The nanobody covered a patch of helices and loops on a cytochrome c domain-containing protein from Acidobacteriota. The helices presented proline, aromatic and aliphatic side chains alongside a few charges, while the loops were rich in asparagine and aspartate.

The target sequence was: MSIPRLALAVLLCGATLAAQPKKEPPPFGGDYPKYWLDVCARCHGVNGNGRDNAGSPLPDNGFDFTDSRKAGRKKDSDWVRITLEGKEKMPAFKGKLTPEQAQKMVTDIIRPFGARH

The starting nanobody was: EVQLVESGGGQVETGGSLRLSCQASGSISSFNLVAWFRQRPGKEREFVATIFIRNDVKTYGSSVKGRFTISRDNAKSTVYLQMNSLKPEDTAVYYCYAYSRSGESWGQGTQVTVSS

Predicted complex (target, then binder):
Amino acid sequence: MSIPRLALAVLLCGATLAAQPKKEPPPFGGDYPKYWLDVCARCHGVNGNGRDNAGSPLPDNGFDFTDSRKAGRKKDSDWVRITLEGKEKMPAFKGKLTPEQAQKMVTDIIRPFGARH
Amino acid sequence: EVQLVESGGGQVETGGSLRLSCQASGSISSFNLVAWFRQRPGKEREFVATIFIRNDVKTYGSSVKGRFTISRDNAKSTVYLQMNSLKPEDTAVYYCYAYSRSGESWGQGTQVTVSS
Repeated sequence: MSIPRLALAVLLCGATLAAQPKKEPPPFGGDYPKYWLDVCARCHGVNGNGRDNAGSPLPDNGFDFTDSRKAGRKKDSDWVRITLEGKEKMPAFKGKLTPEQAQKMVTDIIRPFGARH
Repeated sequence: EVQLVESGGGQVETGGSLRLSCQASGSISSFNLVAWFRQRPGKEREFVATIFIRNDVKTYGSSVKGRFTISRDNAKSTVYLQMNSLKPEDTAVYYCYAYSRSGESWGQGTQVTVSS
């Protein structure tokens, strides 16, 4: 006679995970600067430097696109891939942006942050 | 509440130039960005140019890059769109757009017509 006892089920249902925001990006509405501001800037900053308007680091801030040395080491295709597939805390945008739309976000919005005047 | 007033639209021949102005009702120095959009006949509204106010980064739609230049004058609370080498395909209503801490604002639009 065998009596298996106590598969220990850890009951942590009370964790405060219910307030976490959904990570799925919203659909693209065709407006690249607006999508940058409403969606991307929450982590990347309005100015592409990972900081808020007061200059403080944003939570989960990403790559500093204004650093021309670091930006110059990345191909546009690297940034398109990361945008579509996601990486770490950056959500995947495939299904919300087409590859062509992701390329246009990189070319028209993101890459210029690292271009010196 | 921010109000935007566009001016400088009109008719011009192919190869000509126009300068559009967008004057804000208050200081633009604290805005996040100012942009120009356009709606060509029978098309959806499309991005033309953006200036990010704090770092002066400028971006352009692929169809206008090299021909159009966005700039600003903080003292006049005004953003400009210099449009050179105009083509019939640039015929559209041009809209000024601003985003600030108080939200987004749109101008009423100004017509640009490029004749062949």

Residues were numbered sequentially along each chain, without an antibody numbering scheme. All structures were computed, and every effect came from comparing modelled interfaces rather than from measurement. Each trial made one replacement in the template, the best design up to that point.

The first trial, V57->I, enlarged a CDR2 valine that rested against target P112 and F113. Predicted binding was weaker, and the complex could not be modelled with confidence. The site may have had little room for an extra methylene group.

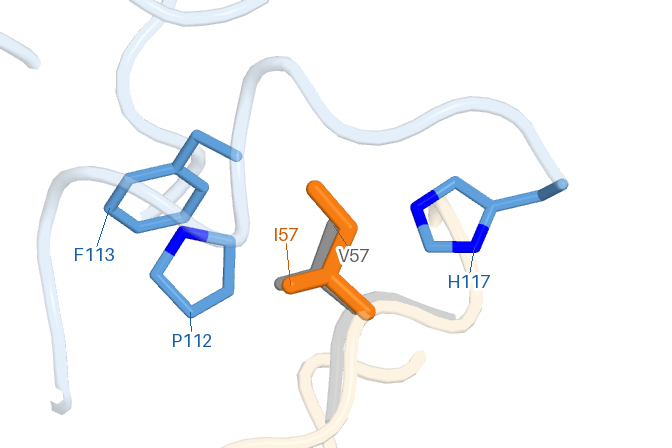
V57->I near target P112, F113 and H117, with the old side chain gray, the new one orange and target residues blue. Only one of the repeated predictions is pictured each time, with dashes for its possible hydrogen bonds; the text goes by what most predictions agree on, which may be fewer bonds.

R54->E reversed the charge of a CDR2 arginine that lay against target N53 and hydrogen-bonded to its backbone. A large predicted loss followed, with no reliable binding geometry. Glutamate cannot donate a hydrogen bond as arginine does, and nearby target D52 may have repelled it.

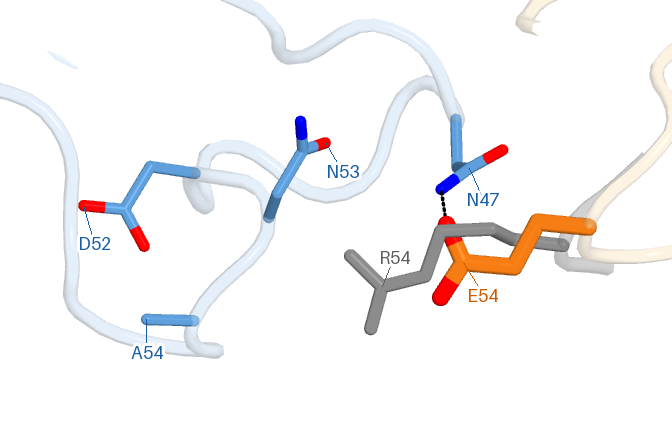
R54->E beside target N47, D52, N53 and A54.

D56->N removed a negative charge from a CDR2 residue that only grazed target H117. Predicted affinity was higher, and the variant became the template. The new asparagine made no consistent contact with the target, so the contacts did not explain the gain.

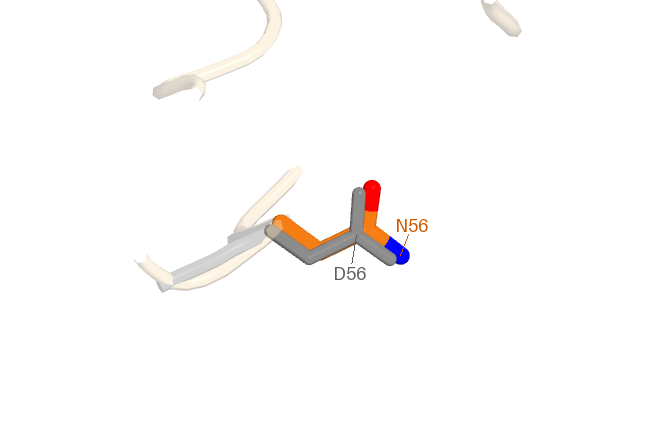
D56->N, with no target residue close enough to be drawn.

T59->H altered a CDR2 threonine that hydrogen-bonded to the backbone of target D108 and packed against D108, I109 and P112. Predicted binding was much weaker, and the nanobody's placement became uncertain. An imidazole ring probably could not reproduce the small hydroxyl's bond in so close a fit.

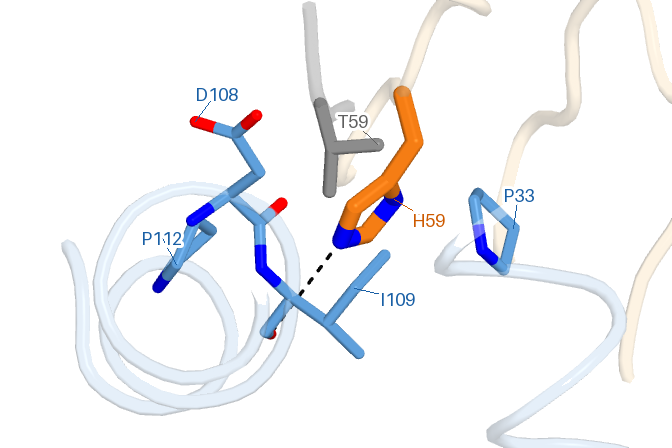
T59->H among target P33, D108, I109 and P112.

R54->E was then tried on the template carrying N56, where the arginine still touched target N53 and bonded to its backbone. The predicted loss was again large, with no dependable model of the complex. Removing the binder's nearby acid had evidently not made glutamate acceptable.

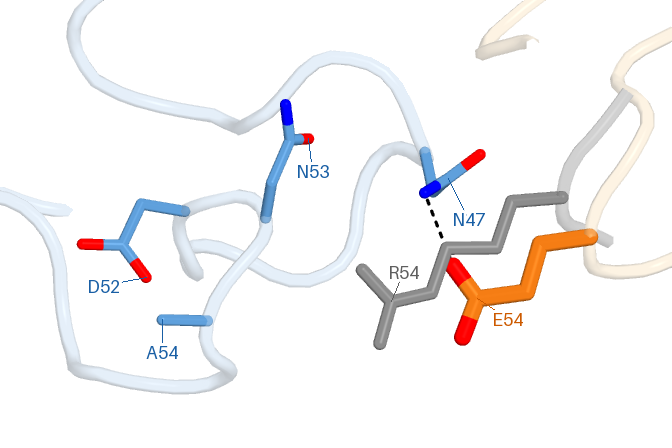
R54->E in the N56 template, beside target N47, D52, N53 and A54.

N55->W put the largest aromatic side chain in place of a CDR2 asparagine that lay against target N47 and, in this template, hydrogen-bonded to its backbone. Predicted affinity fell sharply. No trustworthy pose emerged, and the fused rings may have been too bulky for the site.

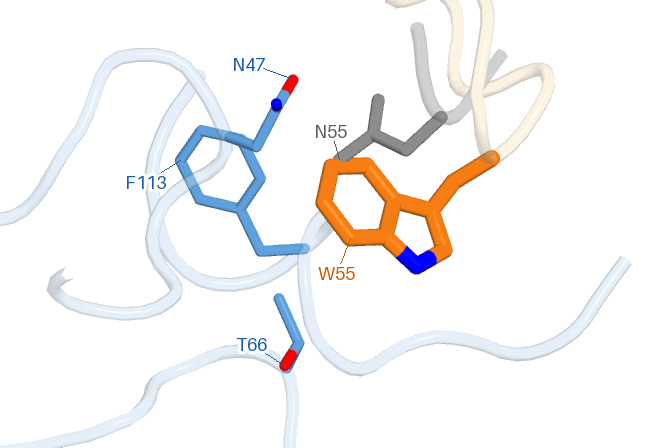
N55->W near target N47, T66 and F113.

With R54->S, a short hydroxyl side chain replaced the arginine that reached the backbone of target N53. The result was a predicted loss. Serine hydrogen-bonded to target N47 instead, and binder F47 gained contact with target I109, but these apparently did not make up for the link to N53.

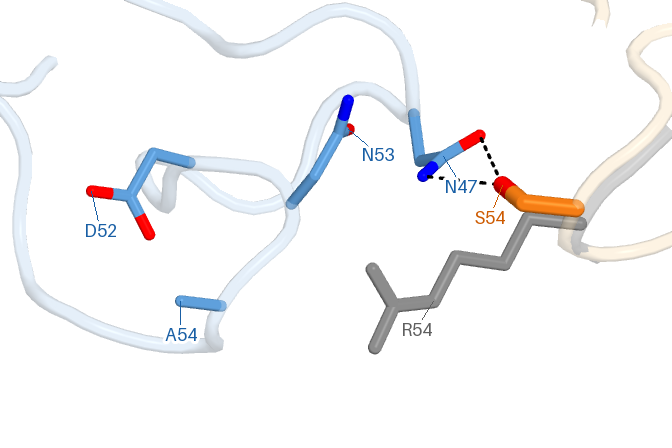
R54->S beside target N47, D52, N53 and A54.

T50->Y introduced a phenol ring where a CDR2 threonine sat against target P33. Predicted binding was far weaker, and the model found no convincing arrangement. Binder F37 and F47 also leaned on that proline, which probably left little space for another ring.

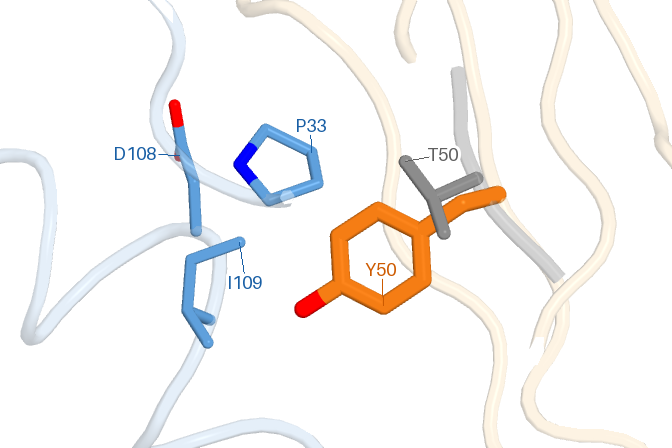
T50->Y near target P33, D108 and I109.

N55->D exchanged the amide that touched target N47 and bonded to its backbone for a carboxylate of similar shape. This produced a large predicted loss and left the pose unresolved. Since size hardly changed, the likely cause was a negative charge held against the target loop.

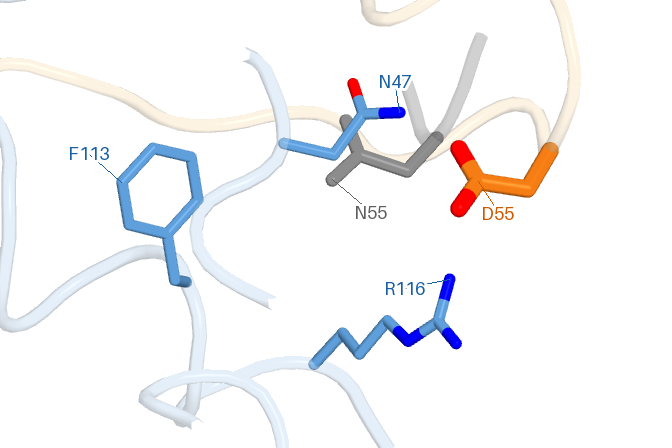
N55->D near target N47, F113 and R116.

R54->L substituted a hydrocarbon side chain for the arginine that packed against target N53 and bonded to its backbone. Predicted affinity was lower. Leucine merely brushed target N47, suggesting that nonpolar bulk was no substitute for arginine's reach and hydrogen bonding.

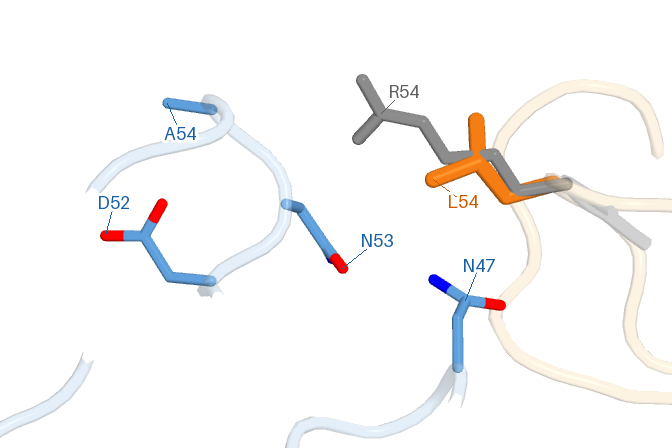
R54->L beside target N47, D52, N53 and A54.

T50->N replaced the threonine against target P33 with a more polar residue of modest size. Predicted binding weakened greatly, and no pose could be assigned confidently. Together with the tyrosine result, this suggested that the proline needed a compact neighbour with some nonpolar surface.

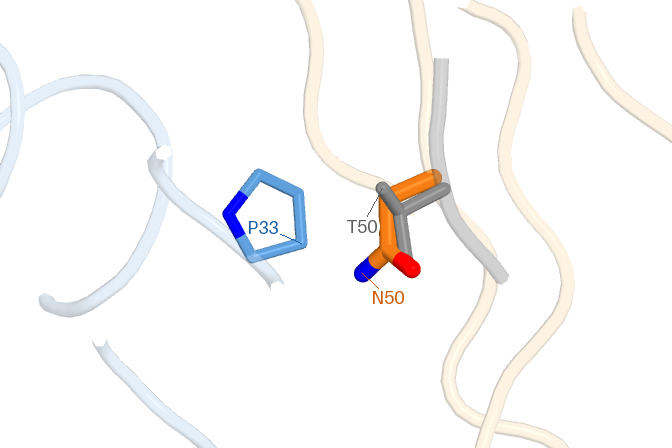
T50->N next to target P33.

In CDR1, N32->R lengthened and charged a residue that had only slight contact with target V46 and N53. The predicted loss was large, and the modelled complex was unreliable. Such light contacts did not readily account for it, although arginine may have crowded the edge of the interface.

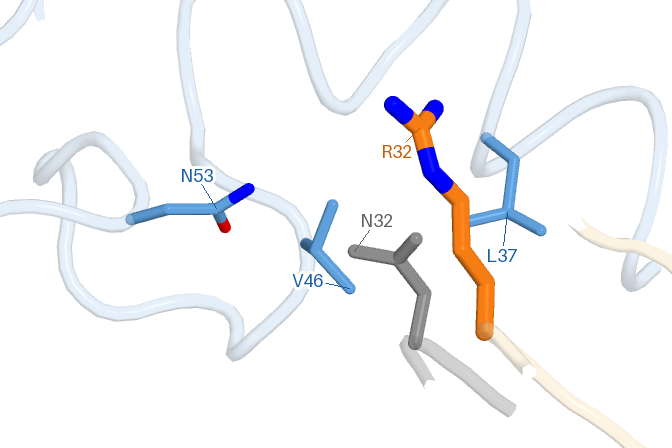
N32->R near target L37, V46 and N53.

N55->F placed a single aromatic ring where asparagine touched target N47 and bonded to its backbone. Predicted binding was stronger, and F55 joined N56 in the template. The ring packed against target N47 without the hydrogen bond. Elsewhere, binder F47 gained contact with target I109, while binder R54 stopped packing on target N53 but kept its backbone bond. Phenylalanine plausibly offered a useful uncharged face without the bulk of tryptophan.

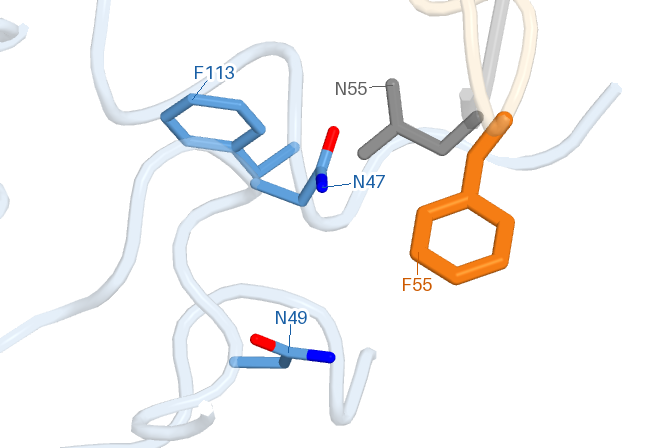
N55->F near target N47, N49 and F113.

R54->S was revisited in this template, where the arginine's remaining contact was its hydrogen bond to the backbone of target N53. Predicted affinity was much lower, and this time the serine variant had no credible pose. The bond thus appeared to matter even without the accompanying packing.

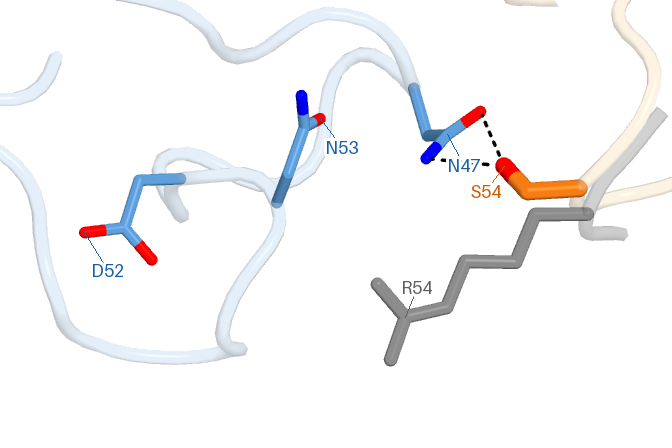
R54->S in the F55 template, beside target N47, D52 and N53.

F55->G removed the side chain that lay against target N47. Predicted binding weakened. Glycine only skimmed target N47 and H117, and three other contacts disappeared: the salt bridge from binder R45 to target D31, the packing of binder F47 on target I109, and that of binder Y97 on target K34. Losing the ring, or adding flexibility to the loop, may have changed how the whole nanobody was seated.

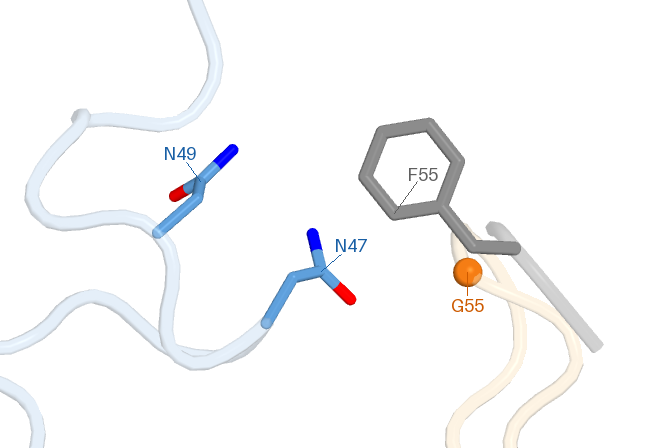
F55->G near target N47 and N49.

T59->Y put a long aromatic side chain in place of the threonine that bonded to the backbone of target D108 and touched D108 and P112. There was a large predicted loss, with no secure placement of the binder. As with histidine, a ring seemed too large here, and tyrosine's hydroxyl probably lay too far out to preserve the bond.

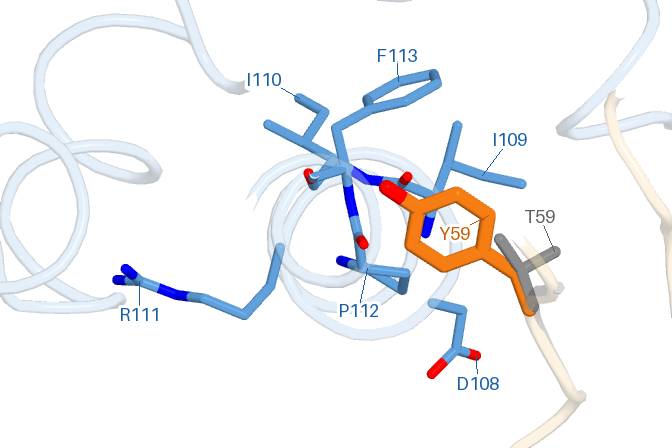
T59->Y laid onto the template's pose, near target D108, I109, I110, R111, P112 and F113.

In CDR3, Y99->N shortened a residue that packed against target L37. It gave a predicted gain and was retained. Asparagine still touched that leucine, while binder N32 now packed on target V46 and hydrogen-bonded to target N53. The smaller side chain may have let CDR1 settle closer to the target.

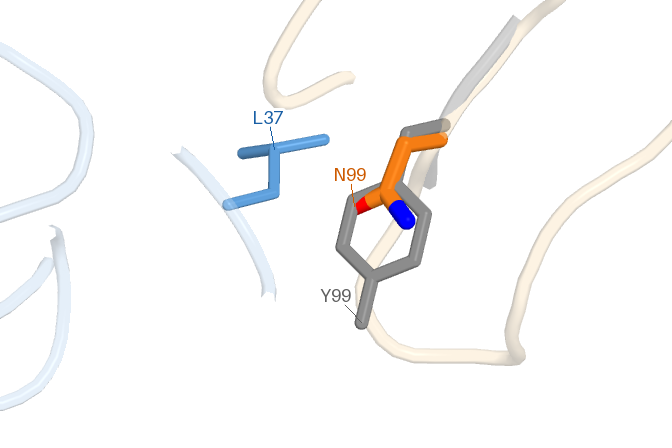
Y99->N next to target L37.

The best design overall therefore carried N55->F/D56->N/Y99->N. Its interface was modelled with confidence, and its predicted binding was much stronger than that of the starting nanobody.

Its sequence was: EVQLVESGGGQVETGGSLRLSCQASGSISSFNLVAWFRQRPGKEREFVATIFIRFNVKTYGSSVKGRFTISRDNAKSTVYLQMNSLKPEDTAVYYCYANSRSGESWGQGTQVTVSS

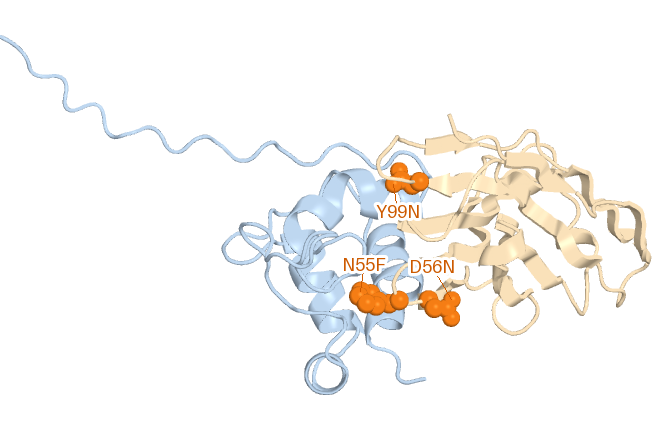
The final complex, with the target pale blue, the binder pale orange and side chains that differ from the start shown as orange spheres.

Taken together, the predictions favored compact binder residues against the target's helices: T50 on P33, V57 on P112 and F113, and T59 bonded to the backbone of D108. Asparagine was preferred to tyrosine at binder position 99, against target L37. Along the target's loops, they favored binder R54 reaching the backbone of N53, F55 lying on N47, and N32 meeting V46 and N53, with asparagine rather than aspartate at position 56.

Other binder residues supported the modelled interface but were never varied. F37 and F47 flanked target P33, F52 contacted target W36, V46 and F113, L33 touched target L37, and Y97 lay against target K34. Binder R45 and E104 formed salt bridges with target D31 and K34, respectively.

The predictions argued against larger side chains at binder positions 32, 50, 57 and 59, asparagine at 50, acids at 54 through 56, and tryptophan or glycine at 55. Every substitute tried for the arginine at 54 lowered predicted affinity.